# Mutating a minibinder against a CAP domain-containing protein

The chosen site on this CAP domain-containing protein, from a Planctomycetales bacterium, posed a problem of mixed chemistry. Leucines and a tyrosine lay among arginines, aspartates, histidines and exposed backbone groups. A binder had to cover the nonpolar surface without stranding the polar groups beside it, which pay a price for losing water unless they find a new partner.

Target sequence: MLDRNNQWRASAGMVPQRLHPALTRAAQDHANYMARTGSFSHHSNGGPLSRASRYGFQGLVRENIAMGQVTISEAFQSWRNSGGHWANICCDAPAAGFGYAIDSAGNGYWVGVYGYPTSLDDQREQAELDAEKAAEQPPAKSETTPTKPNVPESDAPKTEAAEQPAATKENMPLGADQDSAKGDANSPPAN

Starting minibinder, 63 residues: MKILIQIKKLEENEYFITVNVFLNDDPDGEVDVIMYEYILKDGELKFVAEKKFKVLGKLYFKQ

A model of the two together, with the target as the first chain:
Amino acid sequence: MLDRNNQWRASAGMVPQRLHPALTRAAQDHANYMARTGSFSHHSNGGPLSRASRYGFQGLVRENIAMGQVTISEAFQSWRNSGGHWANICCDAPAAGFGYAIDSAGNGYWVGVYGYPTSLDDQREQAELDAEKAAEQPPAKSETTPTKPNVPESDAPKTEAAEQPAATKENMPLGADQDSAKGDANSPPAN
Amino acid sequence: MKILIQIKKLEENEYFITVNVFLNDDPDGEVDVIMYEYILKDGELKFVAEKKFKVLGKLYFKQ
């Protein structure tokens, strides 16, 4: 998902975003929540700011959600076709995270989170990168434990959901709180 | 205008504080934000940084 996001950004003259571990975990958490509950909302599951903070992100966020698309290409095309979603893809945030889940009926749920980190979050992220490098340094003849619950790319992010039945979504609050793509090419209405 | 303050305890008597000033309240559009960052250590407040960006009002203004 990051590579596709950065391809779309490049088409608009925007610099690539970096993958942020906490935003990725927040995005995947919400994708899983929506697939589990059938809720399609920015504001469920604690809201986007609380989700990001749950995994240690410090800063503010923007968010895209979609349901019903079967492939990464379709999800991003749907966001591209919606002015509000497109503005999120093209935002000046340096960091992003992505998630995808499929419900028991085969409906896909897609999440992109875009973050404006604090200086403290930047320091923490740098410290994590430095710690990972240190863990790899010594005579790394065998790989360490297999990657665990790292959502971003090791799994089926490039693998799309199964077929799309008519995804029935419902907005508990009013449409003003929904900035999501639905179904096929046409984006959900702005609200 | 809305203000969101976040506080993170770092150490004993040391806190990282953000003051997020939302300059407009358009729940249907983009909202300009100034994020001020401070460290409060031993009762002394020190400025760290100022960041400016835009977010969507629907994520922050609807309750």
């Amino acid at each position: 998902m990051l590579d596709r996001n950065n391809q779309w950004r490049a088409s608009a003259g925007m610099v690539p975003q970096r993958l942020h571990p906490a935003l990725t975990r927040a995005a995947q958490d919400h994708a899983n929540y929506m697939a589990r509950t059938g809720s399609f909302s920015h504001h469920s599951n604690g809201g986007p700011l609380s989700r990001a903070s749950r995994y240690g992100f410090q800063g503010l966020v923007r968010e895209n959600i979609a349901m019903g698309q079967v492939t990464i290409s379709e999800a991003f095309q749907s966001w591209r076709n919606s002015g509000g979603h497109w503005a999120n893809i093209c935002c000046d945030a340096p960091a992003a995270g992505f998630g995808y889940a499929i419900d028991s009926a085969g409906n896909g749920y897609w999440v992109g989170v875009y973050g404006y980190p604090t200086s403290l979050d930047d320091q923490r992220e740098q410290a994590e990168l430095d710690a990972e490098k240190a863990a790899e340094q010594p005579p790394a003849k065998s790989e360490t434990t297999p990657t665990k619950p790292n959502v971003p790319e090791s799994d089926a992010p490039k693998t799309e959901a199964a077929e799309q039945p008519a995804a029935t979504k419902e907005n508990m609050p009013l449409g003003a709180d929904q900035d999501s793509a639905k179904g096929d090419a046409n984006s959900p209405p702005a609200n | 205008m809305k203000i969101l303050i976040q506080i993170k305890k770092l150490e004993e008597n040391e806190y990282f504080i953000t003051v997020n000033v939302f300059l407009n309240d358009d729940p249907d559009g983009e909202v300009d934000v100034i994020m001020y960052e401070y460290i409060l250590k031993d009762g002394e407040l020190k400025f760290v940084a100022e960041k400016k960006f835009k977010v969507l009002g629907k994520l922050y203004f609807k309750q």

All structures and effects on binding described here came from computation, and none from experiment. A script chose the mutations. Each mutant was built on, and compared with, the best design so far, called the incumbent. Mutations always refer to the binder.

## The first three strands and the C-terminal loop

In the starting design, binder K8 on strand 1 sat near the like charge of target R124. Binder E37 on strand 3 lay against target T118 and S119, hydrogen bonding to both the side chain and backbone of the serine. The mutant K8F/E37D was predicted to bind far worse. It had no reliably modelled position on the target, so its contacts could not be read. Any relief of charge repulsion was apparently outweighed, but the two mutations could not be separated.

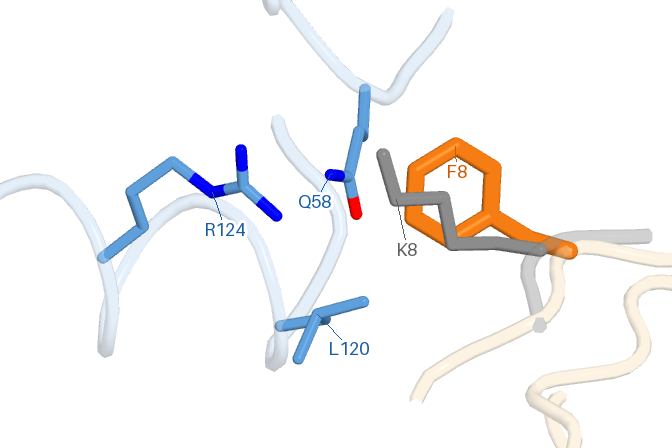
K8F laid onto the earlier design's pose near target Q58, L120 and R124, with the old side chain gray, the new one orange and target residues blue. In every panel, a dashed line is a polar contact in that particular model; the description keeps to bonds found in a majority of the models.

L56R/K58D changed the end of strand 4 and the loop after it. Binder L56 had only grazed target R62 and N88, while binder K58 had touched target D179 and made a backbone hydrogen bond to target H43. Assessed for binding, the mutant was predicted to hold more strongly, and it became the incumbent, carrying both mutations forward. The new R56 brushed target R62, G84 and N88, and D58 kept the backbone bond but lost the D179 contact. Better placement of charge near target R62 was one possibility, though the contacts neither explained the gain nor assigned it to one mutation.

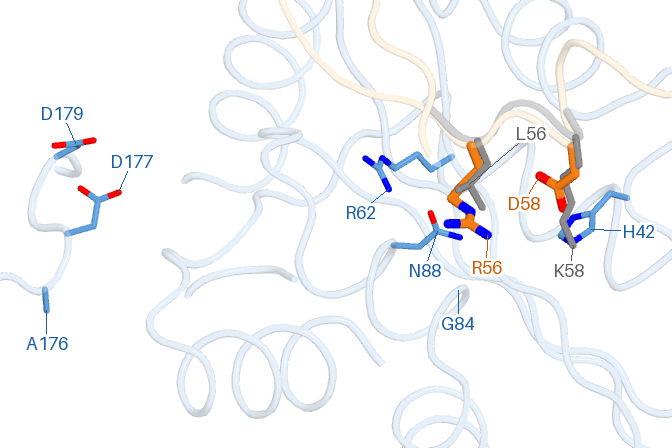
L56R and K58D, with target H42, R62, G84, N88 and D179 among the residues drawn.

E30R/D58N altered two acids: binder E30 on strand 3, which formed a salt bridge with target R62, and binder D58, whose backbone bonded to target H43. Predicted engagement of the target waned sharply. R30 found no stable partner, and the binder shifted. The backbone of N58 now bonded to target R62, while binder K54 lost its backbone bond to that arginine and binder L59 left target H42 and P48. Turning an ion pair into two positive charges was a likely cause, although D58N could have contributed.

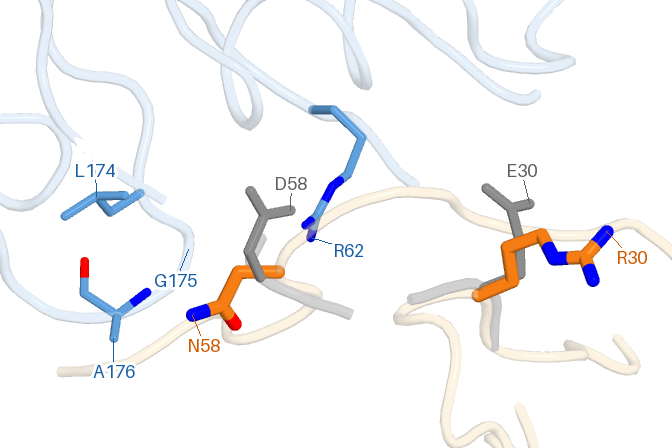
E30R and D58N, with the old binder laid onto the new pose, near target R62, L174, G175 and A176.

I39L/L59D paired a mutation on strand 3, where I39 had no lasting target contact, with one in the loop, where L59 nestled against target H42, P48 and R62. I read the prediction as a loss for binding. L39 stayed clear of the target, D59 touched only P48, and binder D58 lost its bond to target H43. The loop mutation was the likelier cause, since a short, charged aspartate replaces little of a leucine's nonpolar surface.

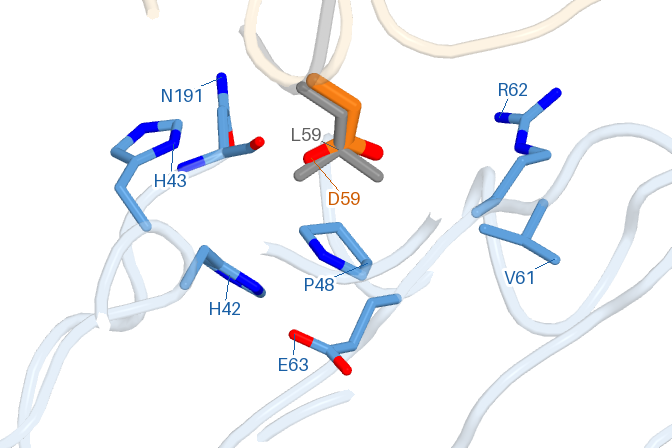
L59D, with target H42, H43, P48, V61, R62 and E63 nearby.

F16Q/E30R replaced the strand 2 phenylalanine that rested on target T118 and L120, together with the glutamate paired with target R62. In the presence of both mutations, computed binding appeared greatly diminished. Q16 hydrogen bonded to target Q58, T118 and R124 and still touched L120, but R30 again had no partner, and the shifted binder lost its backbone bonds to target R62 and H43. The new hydrogen bonds did not rescue the design. Because E30R was present, the result said little about F16Q itself.

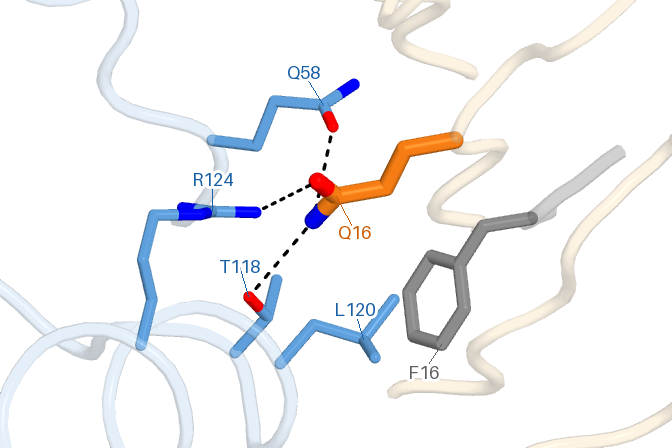
F16Q among target Q58, T118, L120 and R124.

## Strand 4 and the surface around target L60 and R62

Binder V55, on strand 4, leaned on target Y116. Introducing V55M decreased the predicted affinity by a large margin. Methionine reached target L60 as well as Y116, and binder Q6 gained a bond to the backbone of target G59, while the D58 bond to target H43 disappeared. More contact was therefore no guarantee of a better prediction. Valine, branched close to the backbone, favors strands and may have held this segment better than a long, flexible side chain.

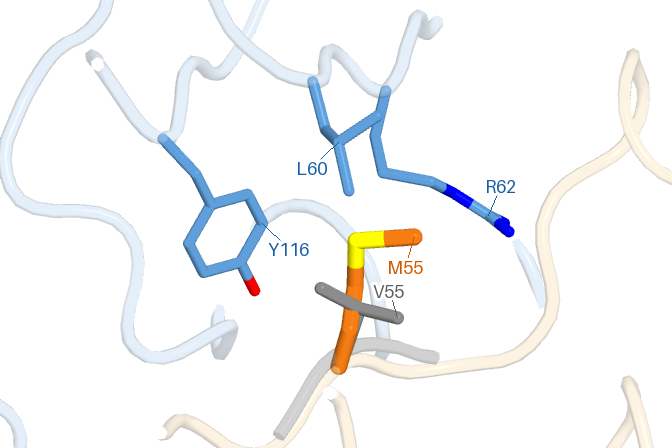
V55M, with the old binder laid onto the new pose, beside target L60, R62 and Y116.

Next came K62S, near the binder's C terminus, where the lysine only skimmed target H43. This mutation tended to leave predicted binding alone, and the incumbent stayed. Serine made no persistent contact, which suggested that the lysine had contributed little.

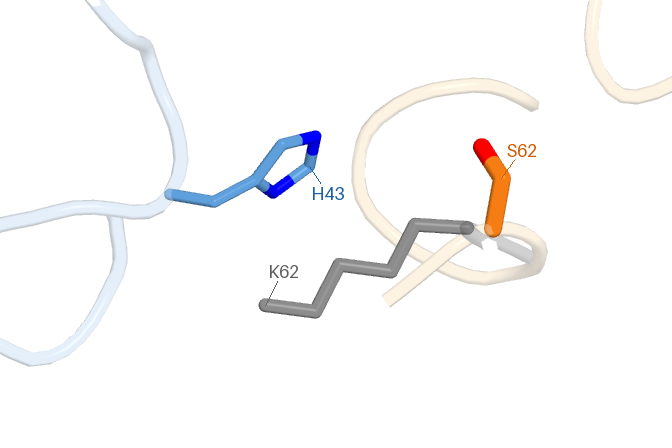
K62S near target H43.

E30L changed only the binder glutamate that paired with target R62. When its binding was assessed, the mutant was predicted to hold far less strongly than the incumbent. Leucine scarcely reached the arginine, and a new contact between binder T18 and target T118 did not compensate. Since even a neutral replacement was so costly, loss of the salt bridge could account for both E30R results without any need for added repulsion.

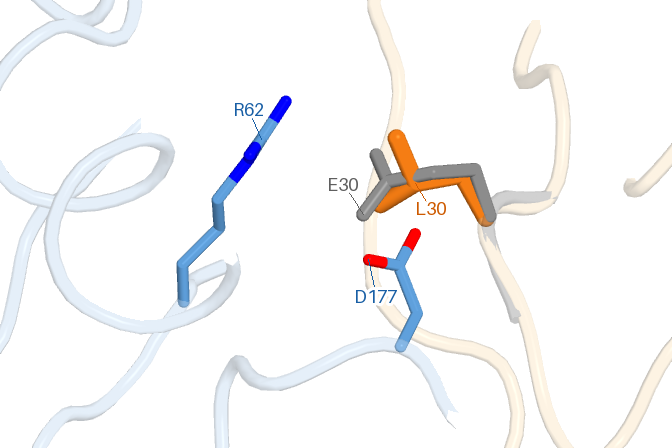
E30L, with the old binder laid onto the new pose, near target R62 and D177.

Y60H replaced a loop tyrosine that lay against target L60 and hydrogen bonded to the backbone of target V61. Modelled engagement fell steeply. Histidine kept no stable contact, and the binder moved, gaining bonds to target G59 and D92 but losing the E30 salt bridge and the backbone bonds to target R62 and H43. Tyrosine probably anchored the loop by supplying both a nonpolar ring and a far-reaching hydroxyl, a combination the shorter histidine could not match.

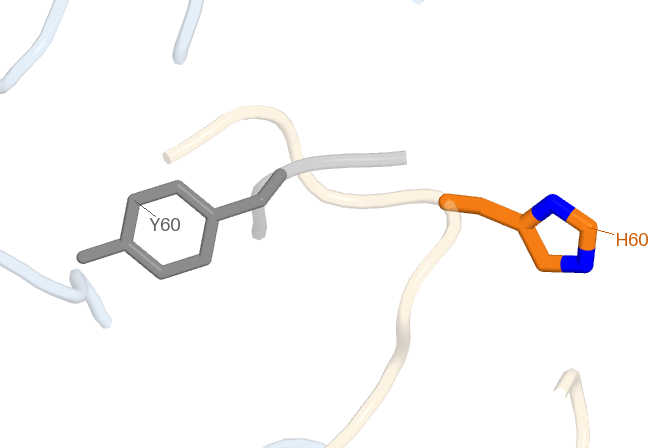
Y60H, with the old binder laid onto the new pose and no target residue close enough to be drawn.

F53H changed another aromatic, this one on strand 4, bridging target L60 and Y116. As I saw it, the computed result was a loss for binding. Histidine retained Y116 but let go of L60, and the D58 bond to target H43 was lost. Binder M35 and V55 picked up contacts with target L60, and binder Y60 with target L49, without restoring the incumbent's standing. A smaller, more polar ring presumably covered the leucine less well.

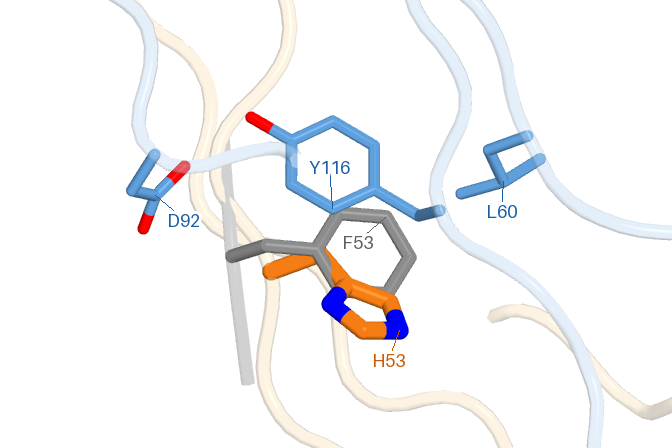
F53H beside target L60, D92 and Y116.

K51E/K54F removed two lysines from strand 4. Binder K51 had formed a salt bridge with target D122 and a hydrogen bond to the backbone of target P117, while K54 had used its own backbone to bond to target R62 and Y116. With these mutations present, predicted binding appeared much weaker, and no trustworthy arrangement of the complex emerged. A glutamate facing D122 was a plausible culprit, because it would repel the aspartate and could not donate the bond to P117. The share of K54F remained unknown.

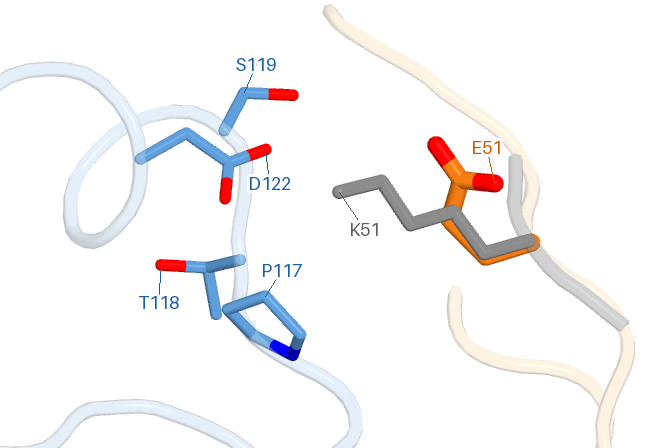
K51E laid onto the earlier design's pose near target P117, T118, S119 and D122.

## Strand 3 and the loop beside the target's histidines

V33L/K62Y enlarged the strand 3 valine that sat on target L60 and replaced the lysine at the fringe of target H43. Introducing the pair greatly lowered the expected affinity. L33 still touched target L60, and Y62 settled against target H43 and P48, but the binder shifted. Binder F53 came off target L60, and both E30 and K54 lost their bonds to target R62. Extra bulk at either position may have pushed the central contacts out of alignment.

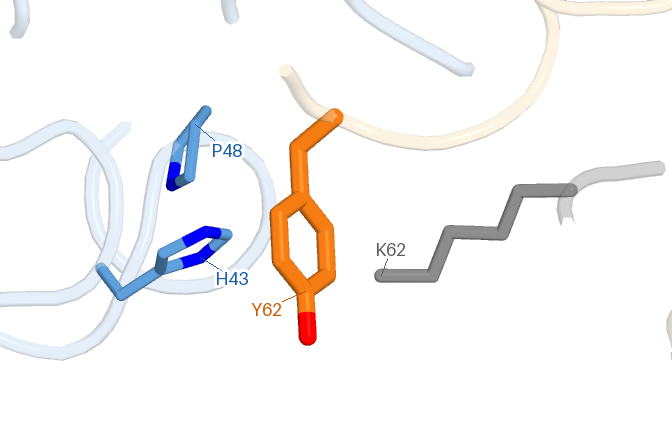
K62Y, with the old binder laid onto the new pose, beside target H43 and P48.

E37D/L59F shortened the glutamate bonded to target S119 and enlarged the leucine lying on target H42, P48 and R62. The combination tended to worsen predicted binding. D37 kept both hydrogen bonds but no longer lay against S119, while F59 added contacts with target H43 and E63. The binder moved, and its D58 bond to H43 broke. Either the shorter acid or the larger ring could have prompted that movement.

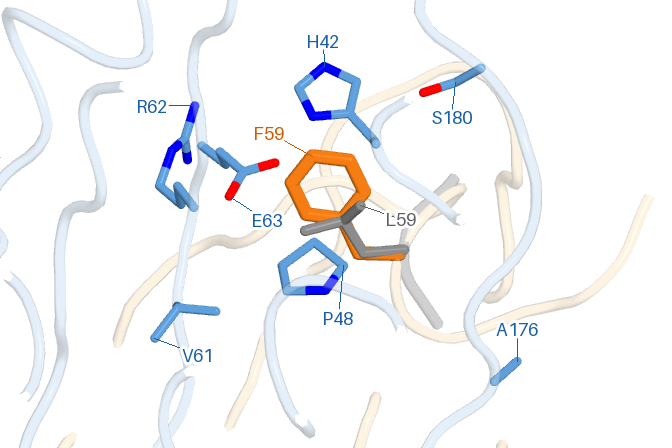
L59F, with the old binder laid onto the new pose, near target H42, P48, V61, R62 and E63.

D58T acted alone on the loop residue whose backbone bonded to target H43. The mutant was computed to bind less strongly than the incumbent. Threonine kept that bond, and binder M35, V55 and Y60 gained contacts with target leucines, so the contacts did not explain the loss. Aspartate may have suited the loop's shape or the local charge, consistent with the earlier mutants at this position.

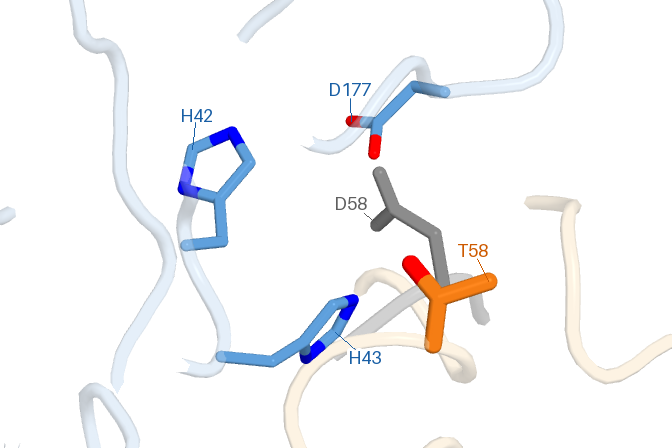
D58T near target H42, H43 and D177.

L59F/K62S combined mutations of the leucine on target H42, P48 and R62 and the lysine just touching target H43. Predicted engagement waned. F59 kept the leucine's partners and added target E63, S62 had no lasting contact, and the D58 bond to H43 was lost. Since K62S alone had been neutral, L59F was the probable cause. All the mutants at binder position 59 thus pointed to a spot better suited to leucine than to a rigid ring or a short acid.

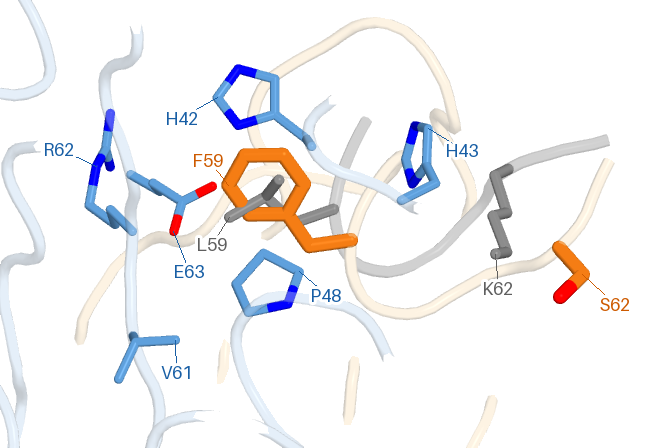
L59F and K62S among target H42, H43, P48, V61, R62 and E63.

K62R kept the positive charge of the binder lysine that grazed target H43. To my reading, the prediction was a gain for binding, and this mutant became the incumbent. The arginine still only brushed H43. Elsewhere, binder Q6 came to rest on target G59 and hydrogen bonded to Q58 and G59, while binder M35 left target T118 and D58 lost its bond to H43. That bond, missing from many weaker mutants, was evidently dispensable. The benefit seemed indirect, and the arginine's own contacts did not explain it.

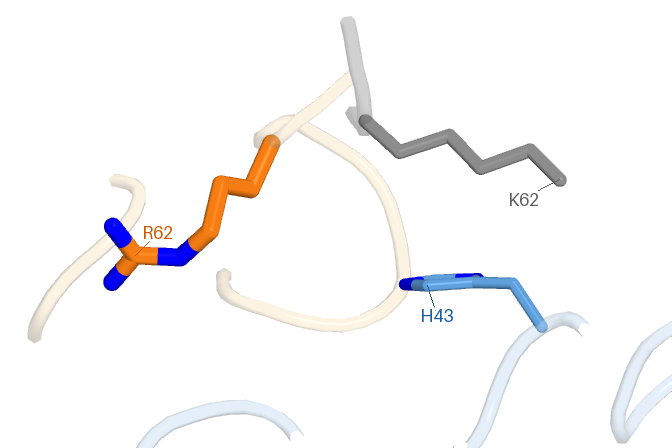
K62R near target H43.

## The whole interface

The best design was L56R/K58D/K62R. It was predicted to bind far better than the starting design, with a confidently modelled interface.

Final sequence: MKILIQIKKLEENEYFITVNVFLNDDPDGEVDVIMYEYILKDGELKFVAEKKFKVRGDLYFRQ

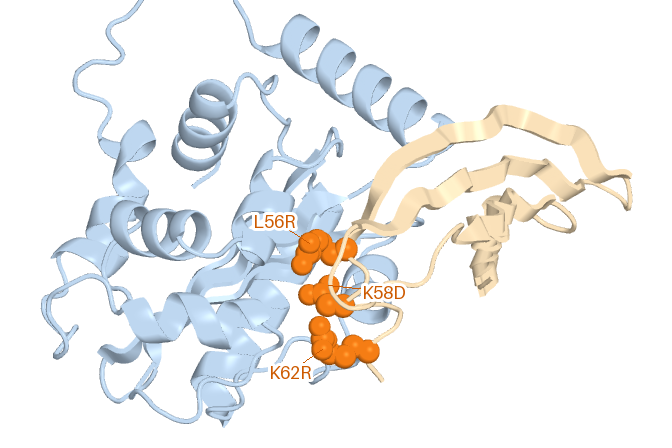
The final complex, with the target pale blue, the binder pale orange and the side chains that differ from the start shown as orange spheres.

The predictions favored a nonpolar center held in place by specific polar contacts. Target L60 and Y116 were best covered by phenylalanine at binder 53 and a compact valine at 55, with binder N20, F22 and V33 also lying on L60. In the loop, the preferred residues were leucine at 59, against target H42, P48 and R62, and tyrosine at 60, reaching target L60 and the V61 backbone. Glutamate at binder 30, paired with target R62, was the clearest charge requirement.

Toward target P117 to D122, the best design retained binder F16 for packing, E37 for hydrogen bonds and K51 for a salt bridge, though these were only ever changed alongside other residues. At the edge, the predictions favored aspartate at binder 58, introduced together with arginine at 56, and arginine at 62. They disfavored removing the acid opposite target R62, swapping the aromatics at 53 and 60 for histidine, and enlarging 55 or 59 merely to touch more of the target.